Client: My target is a von Hippel-Lindau disease tumour suppressor beta domain-containing protein from Cucujiformia: MSKNMVPVGGDKLDNDLHSLKSDDKAYIRFINKTDRTIELVWINFKGEYWRYQVLRKDEYIDVNTYKTHPWMALDQITKDRMHVDSKFLFLPKTSAEYLQERYPDKIVPEHYEMRMRVYVTLPLYSLKYAALLSIRNQLRNTEDADVLELPRELIEELKRTINHRKHMCSTVRKLHVSTR

The starting design is a 69-residue minibinder: GPVMVRVRPVQPDDPPSGDDDDDPEPRAWPVRRDDDSDDGVLSFDEFLEAAARGELSPRPLRYEVDLDR

Modelled complex:
Amino acid sequence: MSKNMVPVGGDKLDNDLHSLKSDDKAYIRFINKTDRTIELVWINFKGEYWRYQVLRKDEYIDVNTYKTHPWMALDQITKDRMHVDSKFLFLPKTSAEYLQERYPDKIVPEHYEMRMRVYVTLPLYSLKYAALLSIRNQLRNTEDADVLELPRELIEELKRTINHRKHMCSTVRKLHVSTR
Amino acid sequence: GPVMVRVRPVQPDDPPSGDDDDDPEPRAWPVRRDDDSDDGVLSFDEFLEAAARGELSPRPLRYEVDLDR
Repeated sequence: MSKNMVPVGGDKLDNDLHSLKSDDKAYIRFINKTDRTIELVWINFKGEYWRYQVLRKDEYIDVNTYKTHPWMALDQITKDRMHVDSKFLFLPKTSAEYLQERYPDKIVPEHYEMRMRVYVTLPLYSLKYAALLSIRNQLRNTEDADVLELPRELIEELKRTINHRKHMCSTVRKLHVSTR
Repeated sequence: GPVMVRVRPVQPDDPPSGDDDDDPEPRAWPVRRDDDSDDGVLSFDEFLEAAARGELSPRPLRYEVDLDR
């Protein structure tokens, strides 16, 4: 009966995250500016995670998507979340919305179809967290963390990162053509 | 930094205009390598001025916008 605690990373990926109605179009060019190979992931109307494509450094993919449809990017190997438009979760807006937010005092023409460049970048990790992930990369399972001579709080954080990797591996579905 | 708008030639493989796409799911096109070209780049103010003069067609989907990120 210990579950008054929700896993910290889980509620950003839980079942209430999903695409909404496909009304307002968003034209996006996702560009991988990391040195990682990343998986570009769409979260559908049922909250299911679908890998649309894999991008190597400086590769891009054009996507015609919709406002409010969530996207994320994962390191293909470690499943660590990358930043998309400086956020872990990317919710597209129309080009007019992006431009109006940037230039609130201008009249932005709404009838122009524009493709917005959106960058996938590495999050800025603290030195402590970056070290934690380096240790995690050497571990196969949570039991391997229990033998480390680290404070309990760090061991539990390591376990959460291992469990996140396992969860994403089992959760992300691949488009039939791109994975097979 | 300033928002930059690139006007580029339509390529045969480019995604179609949004009016031709009724699919409720997002549609993606083949992976390509990013291009460093500065050809056809306008500042946002230059884009607005050209649009106001009627020099820019609103369609097809040929404008690429960099929010200076």

How does it sit?

Consultant: A long binder loop follows target strand residues Y60 to N64. The binder's helix lies against target L99, Y103 and Y112, and its third strand pairs with target R115 and R117. These structures, and every effect I describe, come from computation rather than measurement.

Client: Take S to V at position 17 and P to D at position 24. The originals hydrogen-bond to target E113 and S22, respectively. Is this mutant a stronger binder than the start?

Consultant: Yes, predicted stronger, so it becomes the current lead. V17 rests against target Y27 and E113, while D24 meets target F45 and forms a salt bridge with K21. Either added packing or charge pairing could explain it.

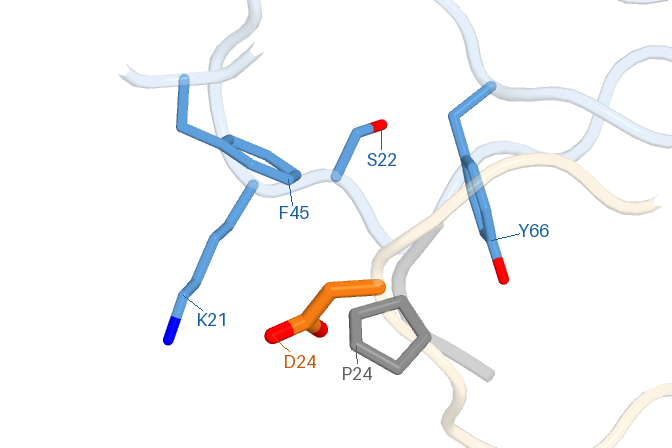
P to D at position 24, old side chain gray and new orange, with target K21, S22, F45 and Y66 in blue. The close-ups each come from a single predicted structure, whose polar contacts are dashed; some don't hold up in repeat predictions, and the text doesn't count them.

Client: On that lead, consider D to W at position 21, D to N at 34, F to I at 47 and L to Q at 67. On the target, D21 grazes K25, D34 touches I31, D58 and R117, F47 meets Y112 and M114, and L67 meets Y98 and M116. Gain or loss?

Consultant: Seemingly a large loss in predicted binding. W21 gains contacts, but the pose shifts, N34 loses the salt bridge to target R117, I47 leaves M114, and Q67 disengages. Lost charge pairing and hydrophobic contact may both matter.

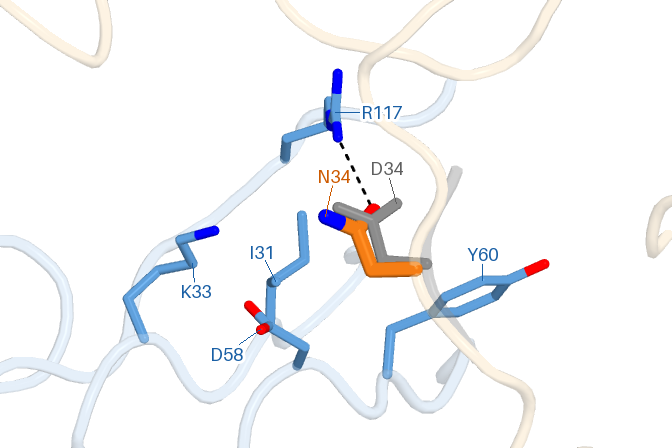
D to N at position 34, with target I31, D58, Y60 and R117.

Client: What about W to D at position 29 and F to I at 44? W29 lies against target D62, N64 and R180, and F44 against L99, Y103 and K106. Upgrade or downgrade?

Consultant: A steep predicted downgrade. D29 puts a negative charge beside target D62, and I44 reaches only Y103. Repulsion and thinner packing are both plausible causes.

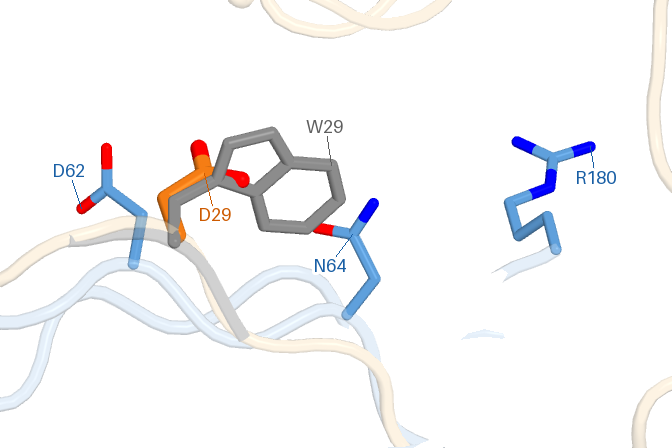
W to D at position 29, with target D62, N64 and R180.

Client: Take P to T at position 15, D to S at 20, R to Q at 32 and D to N at 45. On the target, P15 touches D62 and R115, D20 meets K25 and N64, R32 meets Y60, and D45 pairs with K106. Is binding gained or reduced?

Consultant: Reduced, as modelled. Q32 keeps target Y60, but T15 and S20 lack steady contacts, and N45 trades a salt bridge for a hydrogen bond. Those losses may add up.

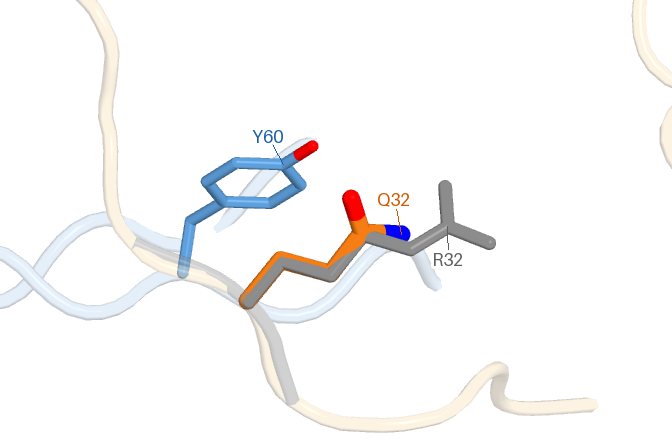
R to Q at position 32, with target Y60.

Client: Consider E to S at position 25, P to F at 26, F to H at 47 and L to M at 56. P26 nestles among target W42, Y52, T65, H69 and W71. E25 touches target W42, F47 meets Y112 and M114, and L56 brushes Y112. Should this bind worse than the current lead?

Consultant: Yes, it is expected to bind far worse, and no reliable pose emerges. Phenylalanine may not fit proline's pocket, though no substitution is isolated.

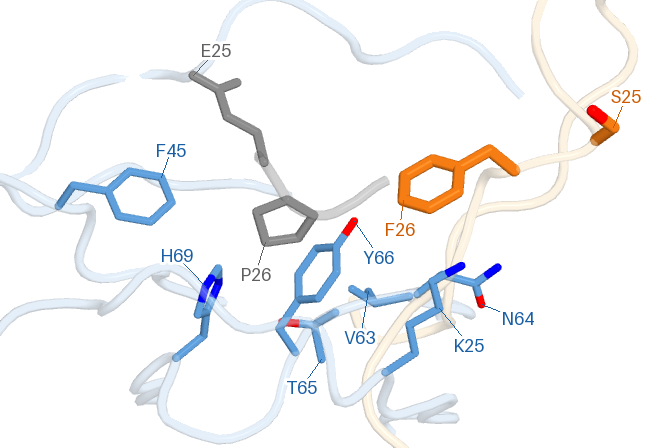
P to F at position 26 and E to S at 25, overlaid on the lead's pose near target T65, Y66 and H69.

Client: Are D to E at position 34 and S to V at 57 likely to make it stickier? D34 touches target I31, D58 and R117, while S57 skims Y112.

Consultant: No, it is predicted to be less sticky. V57 still skims target Y112. E34 keeps the R117 salt bridge and meets Y60, but loses I31 and the backbone bond to D58, suggesting that length matters alongside charge.

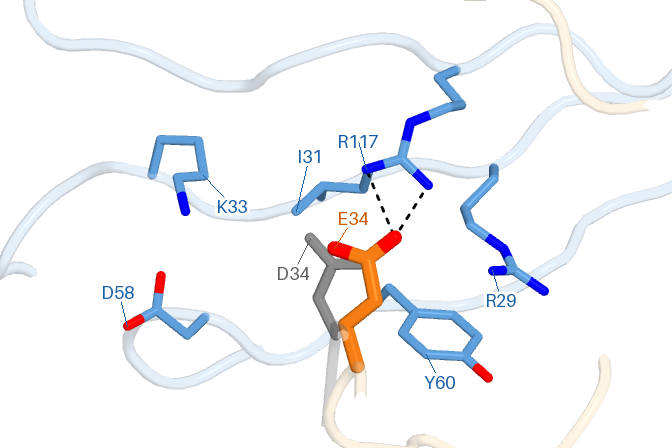
D to E at position 34, with target I31, D58, Y60 and R117.

Client: Take R to Y at position 6, P to V at 16, V to P at 17 and D to E at 19. On the target, R6 adjoins R117, P16 bonds to N64, V17 touches Y27 and E113, and D19 grazes Y27. Is this mutant stronger?

Consultant: No, predicted weaker. Y6 removes a like charge beside target R117, but the three loop positions lose their contacts, which probably outweighs that relief.

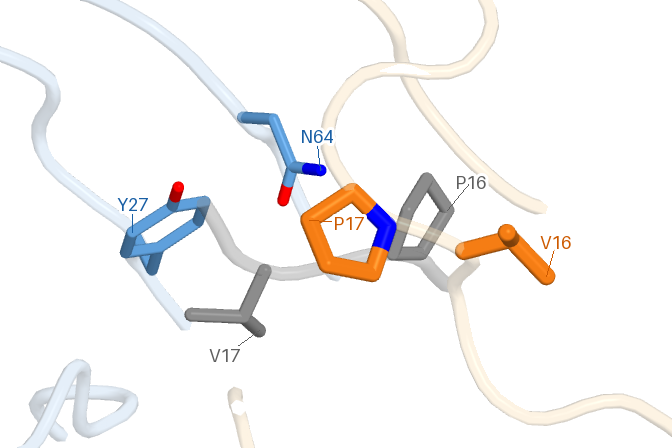
V to P at position 17 and P to V at 16, with target Y27 and N64 and the old binder overlaid on the new pose.

Client: And A to T at position 28 with F to E at 44? A28 touches target Y52 and I61, and F44 meets L99, Y103 and K106. Gain or loss?

Consultant: A large computed loss, with no dependable placement. Glutamate probably suits that mostly hydrophobic patch poorly, and threonine may crowd alanine's spot.

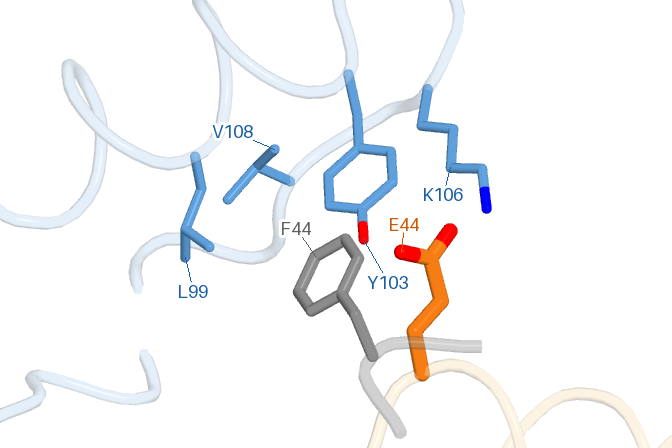
F to E at position 44, overlaid on the lead's pose beside target L99, Y103, K106 and V108.

Client: Consider P to A at position 26 and F to P at 44. P26 occupies the target's W42 pocket, and F44 its L99 patch. Upgrade or downgrade?

Consultant: A severe predicted downgrade, leaving the pose uncertain. Alanine may underfill the pocket, and proline may disrupt the binder's helix.

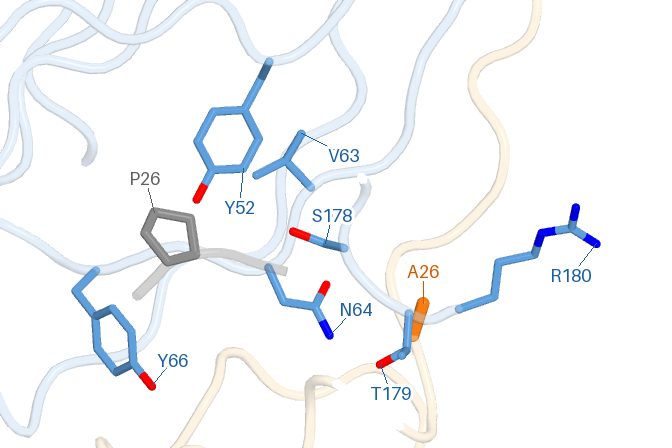
P to A at position 26, overlaid on the lead's pose near target Y52, V63, N64 and Y66.

Client: Take A to T at position 28, P to D at 30, R to H at 33 and D to L at 34. On the target, A28 touches Y52 and I61, P30 and R33 brush Y60, and D34 pairs with R117. Is binding gained or reduced?

Consultant: Greatly reduced in the prediction, with no trustworthy contacts to explain it. Leucine cannot form a salt bridge, which may contribute.

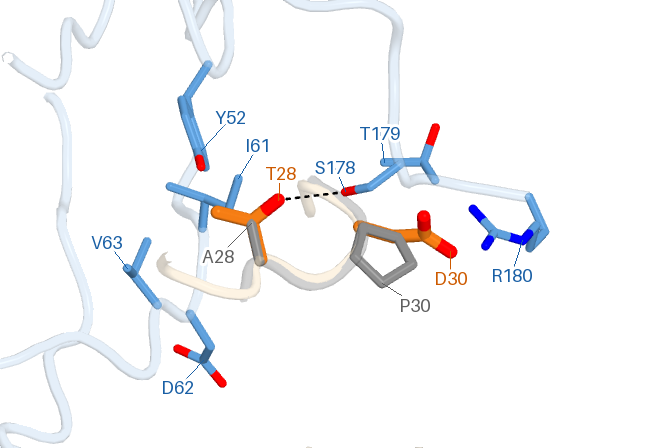
A to T at position 28 and P to D at 30, with target Y52, I61, D62 and R180.

Client: What of D to E at position 20, P to V at 26, A to N at 28 and V to Y at 31? On the target, D20 meets K25 and N64, P26 and A28 share Y52, and V31 touches Q53, L55 and E59. Should this bind worse?

Consultant: Yes, far worse as modelled, without a settled pose. Larger side chains may stop the loop lying flat against the target.

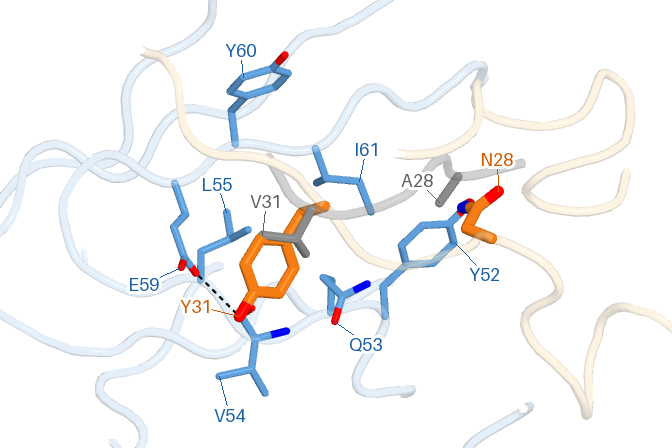
V to Y at position 31 and A to N at 28, with target Y52, Q53, L55 and I61.

Client: Consider V to I at position 17, R to D at 32, D to M at 34 and F to L at 47. Their target partners include Y27, Y60, R117 and Y112, respectively. Likely stickier?

Consultant: No, predicted much less sticky, and its placement is unresolved. Removing both a salt bridge and an aromatic ring could be responsible.

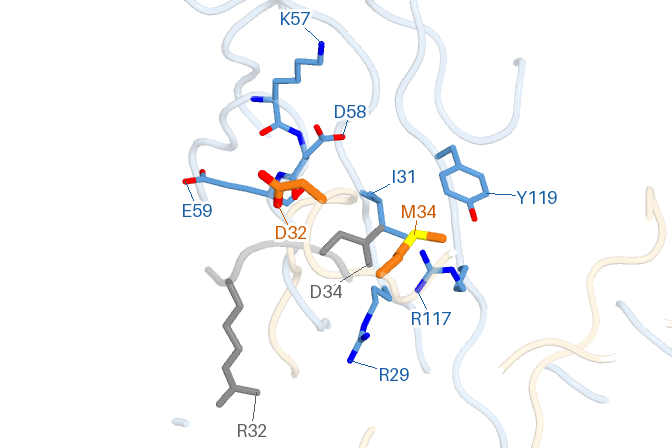
D to M at position 34 and R to D at 32, overlaid on the lead's pose near target I31, D58, E59 and R117.

Client: Take D to G at position 23, W to Y at 29, V to W at 41 and R to L at 59. D23 bonds to target Y66, and W29 touches D62, N64 and R180. V41 and R59 have no steady partner. Is this mutant stronger?

Consultant: Yes, predicted stronger, and it becomes the current lead. G23 keeps the backbone bond, Y29 retains target D62 and N64, and L59 stays unengaged. W41 now lies against target R117, which binder R6 leaves. An aromatic face suits arginine better than another positive charge, though no substitution earns sole credit.

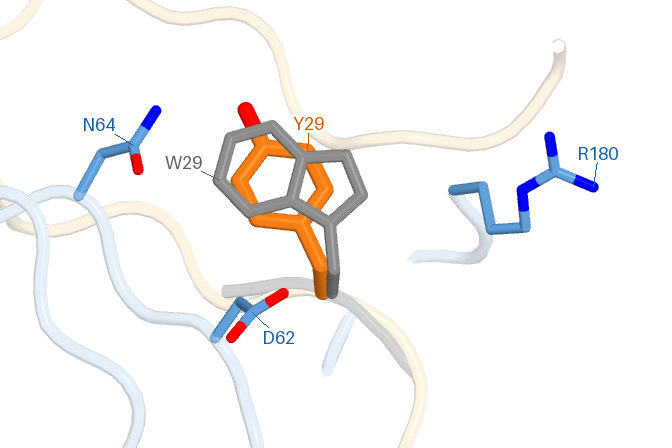
W to Y at position 29, with target D62, N64 and R180.

Client: On that lead, consider P to F at position 15, R to K at 27, and F to Y at both 44 and 47. On the target, P15 touches D62 and R115, R27 bonds to N64 and R180, F44 covers the L99 patch, and F47 meets Y112 and M114. Gain or loss?

Consultant: A predicted loss. F15 disengages, K27 loses target R180, Y44 loses V108, and Y47 loses Y112. The added hydroxyls may disturb packing, but the loop changes could matter too.

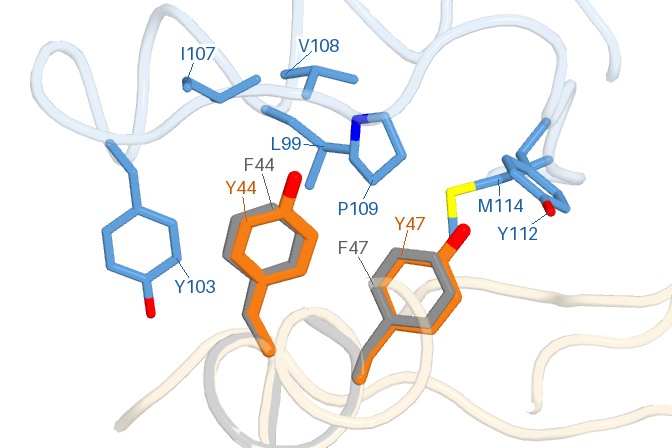
F to Y at positions 44 and 47, with target L99, Y103, Y112 and M114.

Client: And V to E at position 3 with F to I at 44? V3 touches target R102 and Y103, and F44 meets L99, Y103, K106 and V108. Upgrade or downgrade?

Consultant: A large predicted downgrade. E3 gains a salt bridge to target R102, but I44 again reaches only Y103, and binder L48 leaves target P109. Lost helix packing is the likely cause.

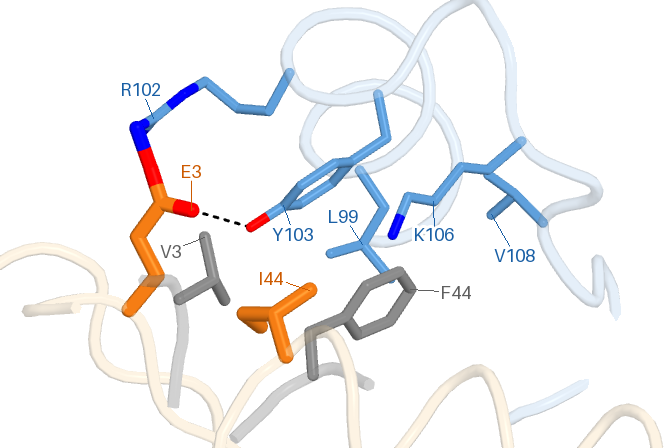
F to I at position 44 and V to E at 3, with target L99, R102, Y103, K106 and V108.

Client: Which design is best overall?

Consultant: The one carrying V17, G23, D24, Y29, W41 and L59, predicted to bind far better than the start: GPVMVRVRPVQPDDPPVGDDDDGDEPRAYPVRRDDDSDDGWLSFDEFLEAAARGELSPLPLRYEVDLDR

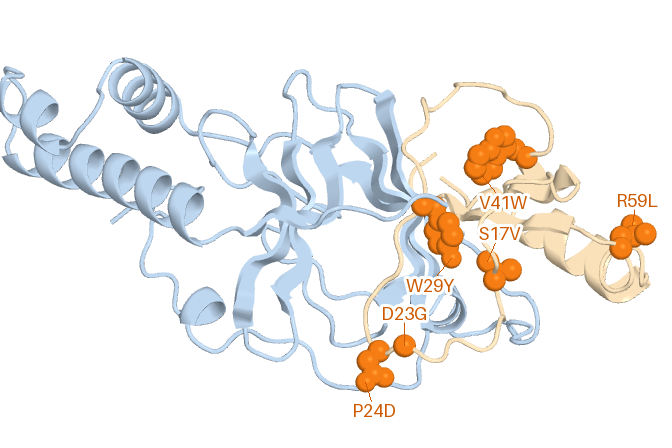
The final complex, target pale blue and binder pale orange, with substituted side chains as orange spheres.

Client: What does this target want from a binder?

Consultant: Substitutions come in groups, so each preference is an inference. In the binder's loop, the predictions favor compact P26, A28 and V31, an aromatic at 29, nonpolar P15 and V17, and aspartate at 24 and 34. On its helix they favor F44 and F47 against hydrophobic surfaces, with acidic D45 beside target K106. Around target R117, they support binder W41 and retain the untested acids E64 and D66. They argue against bulk at 26 or 28, negative charge facing target D62, lengthening or neutralizing binder D34, and replacing either helix phenylalanine, even with tyrosine.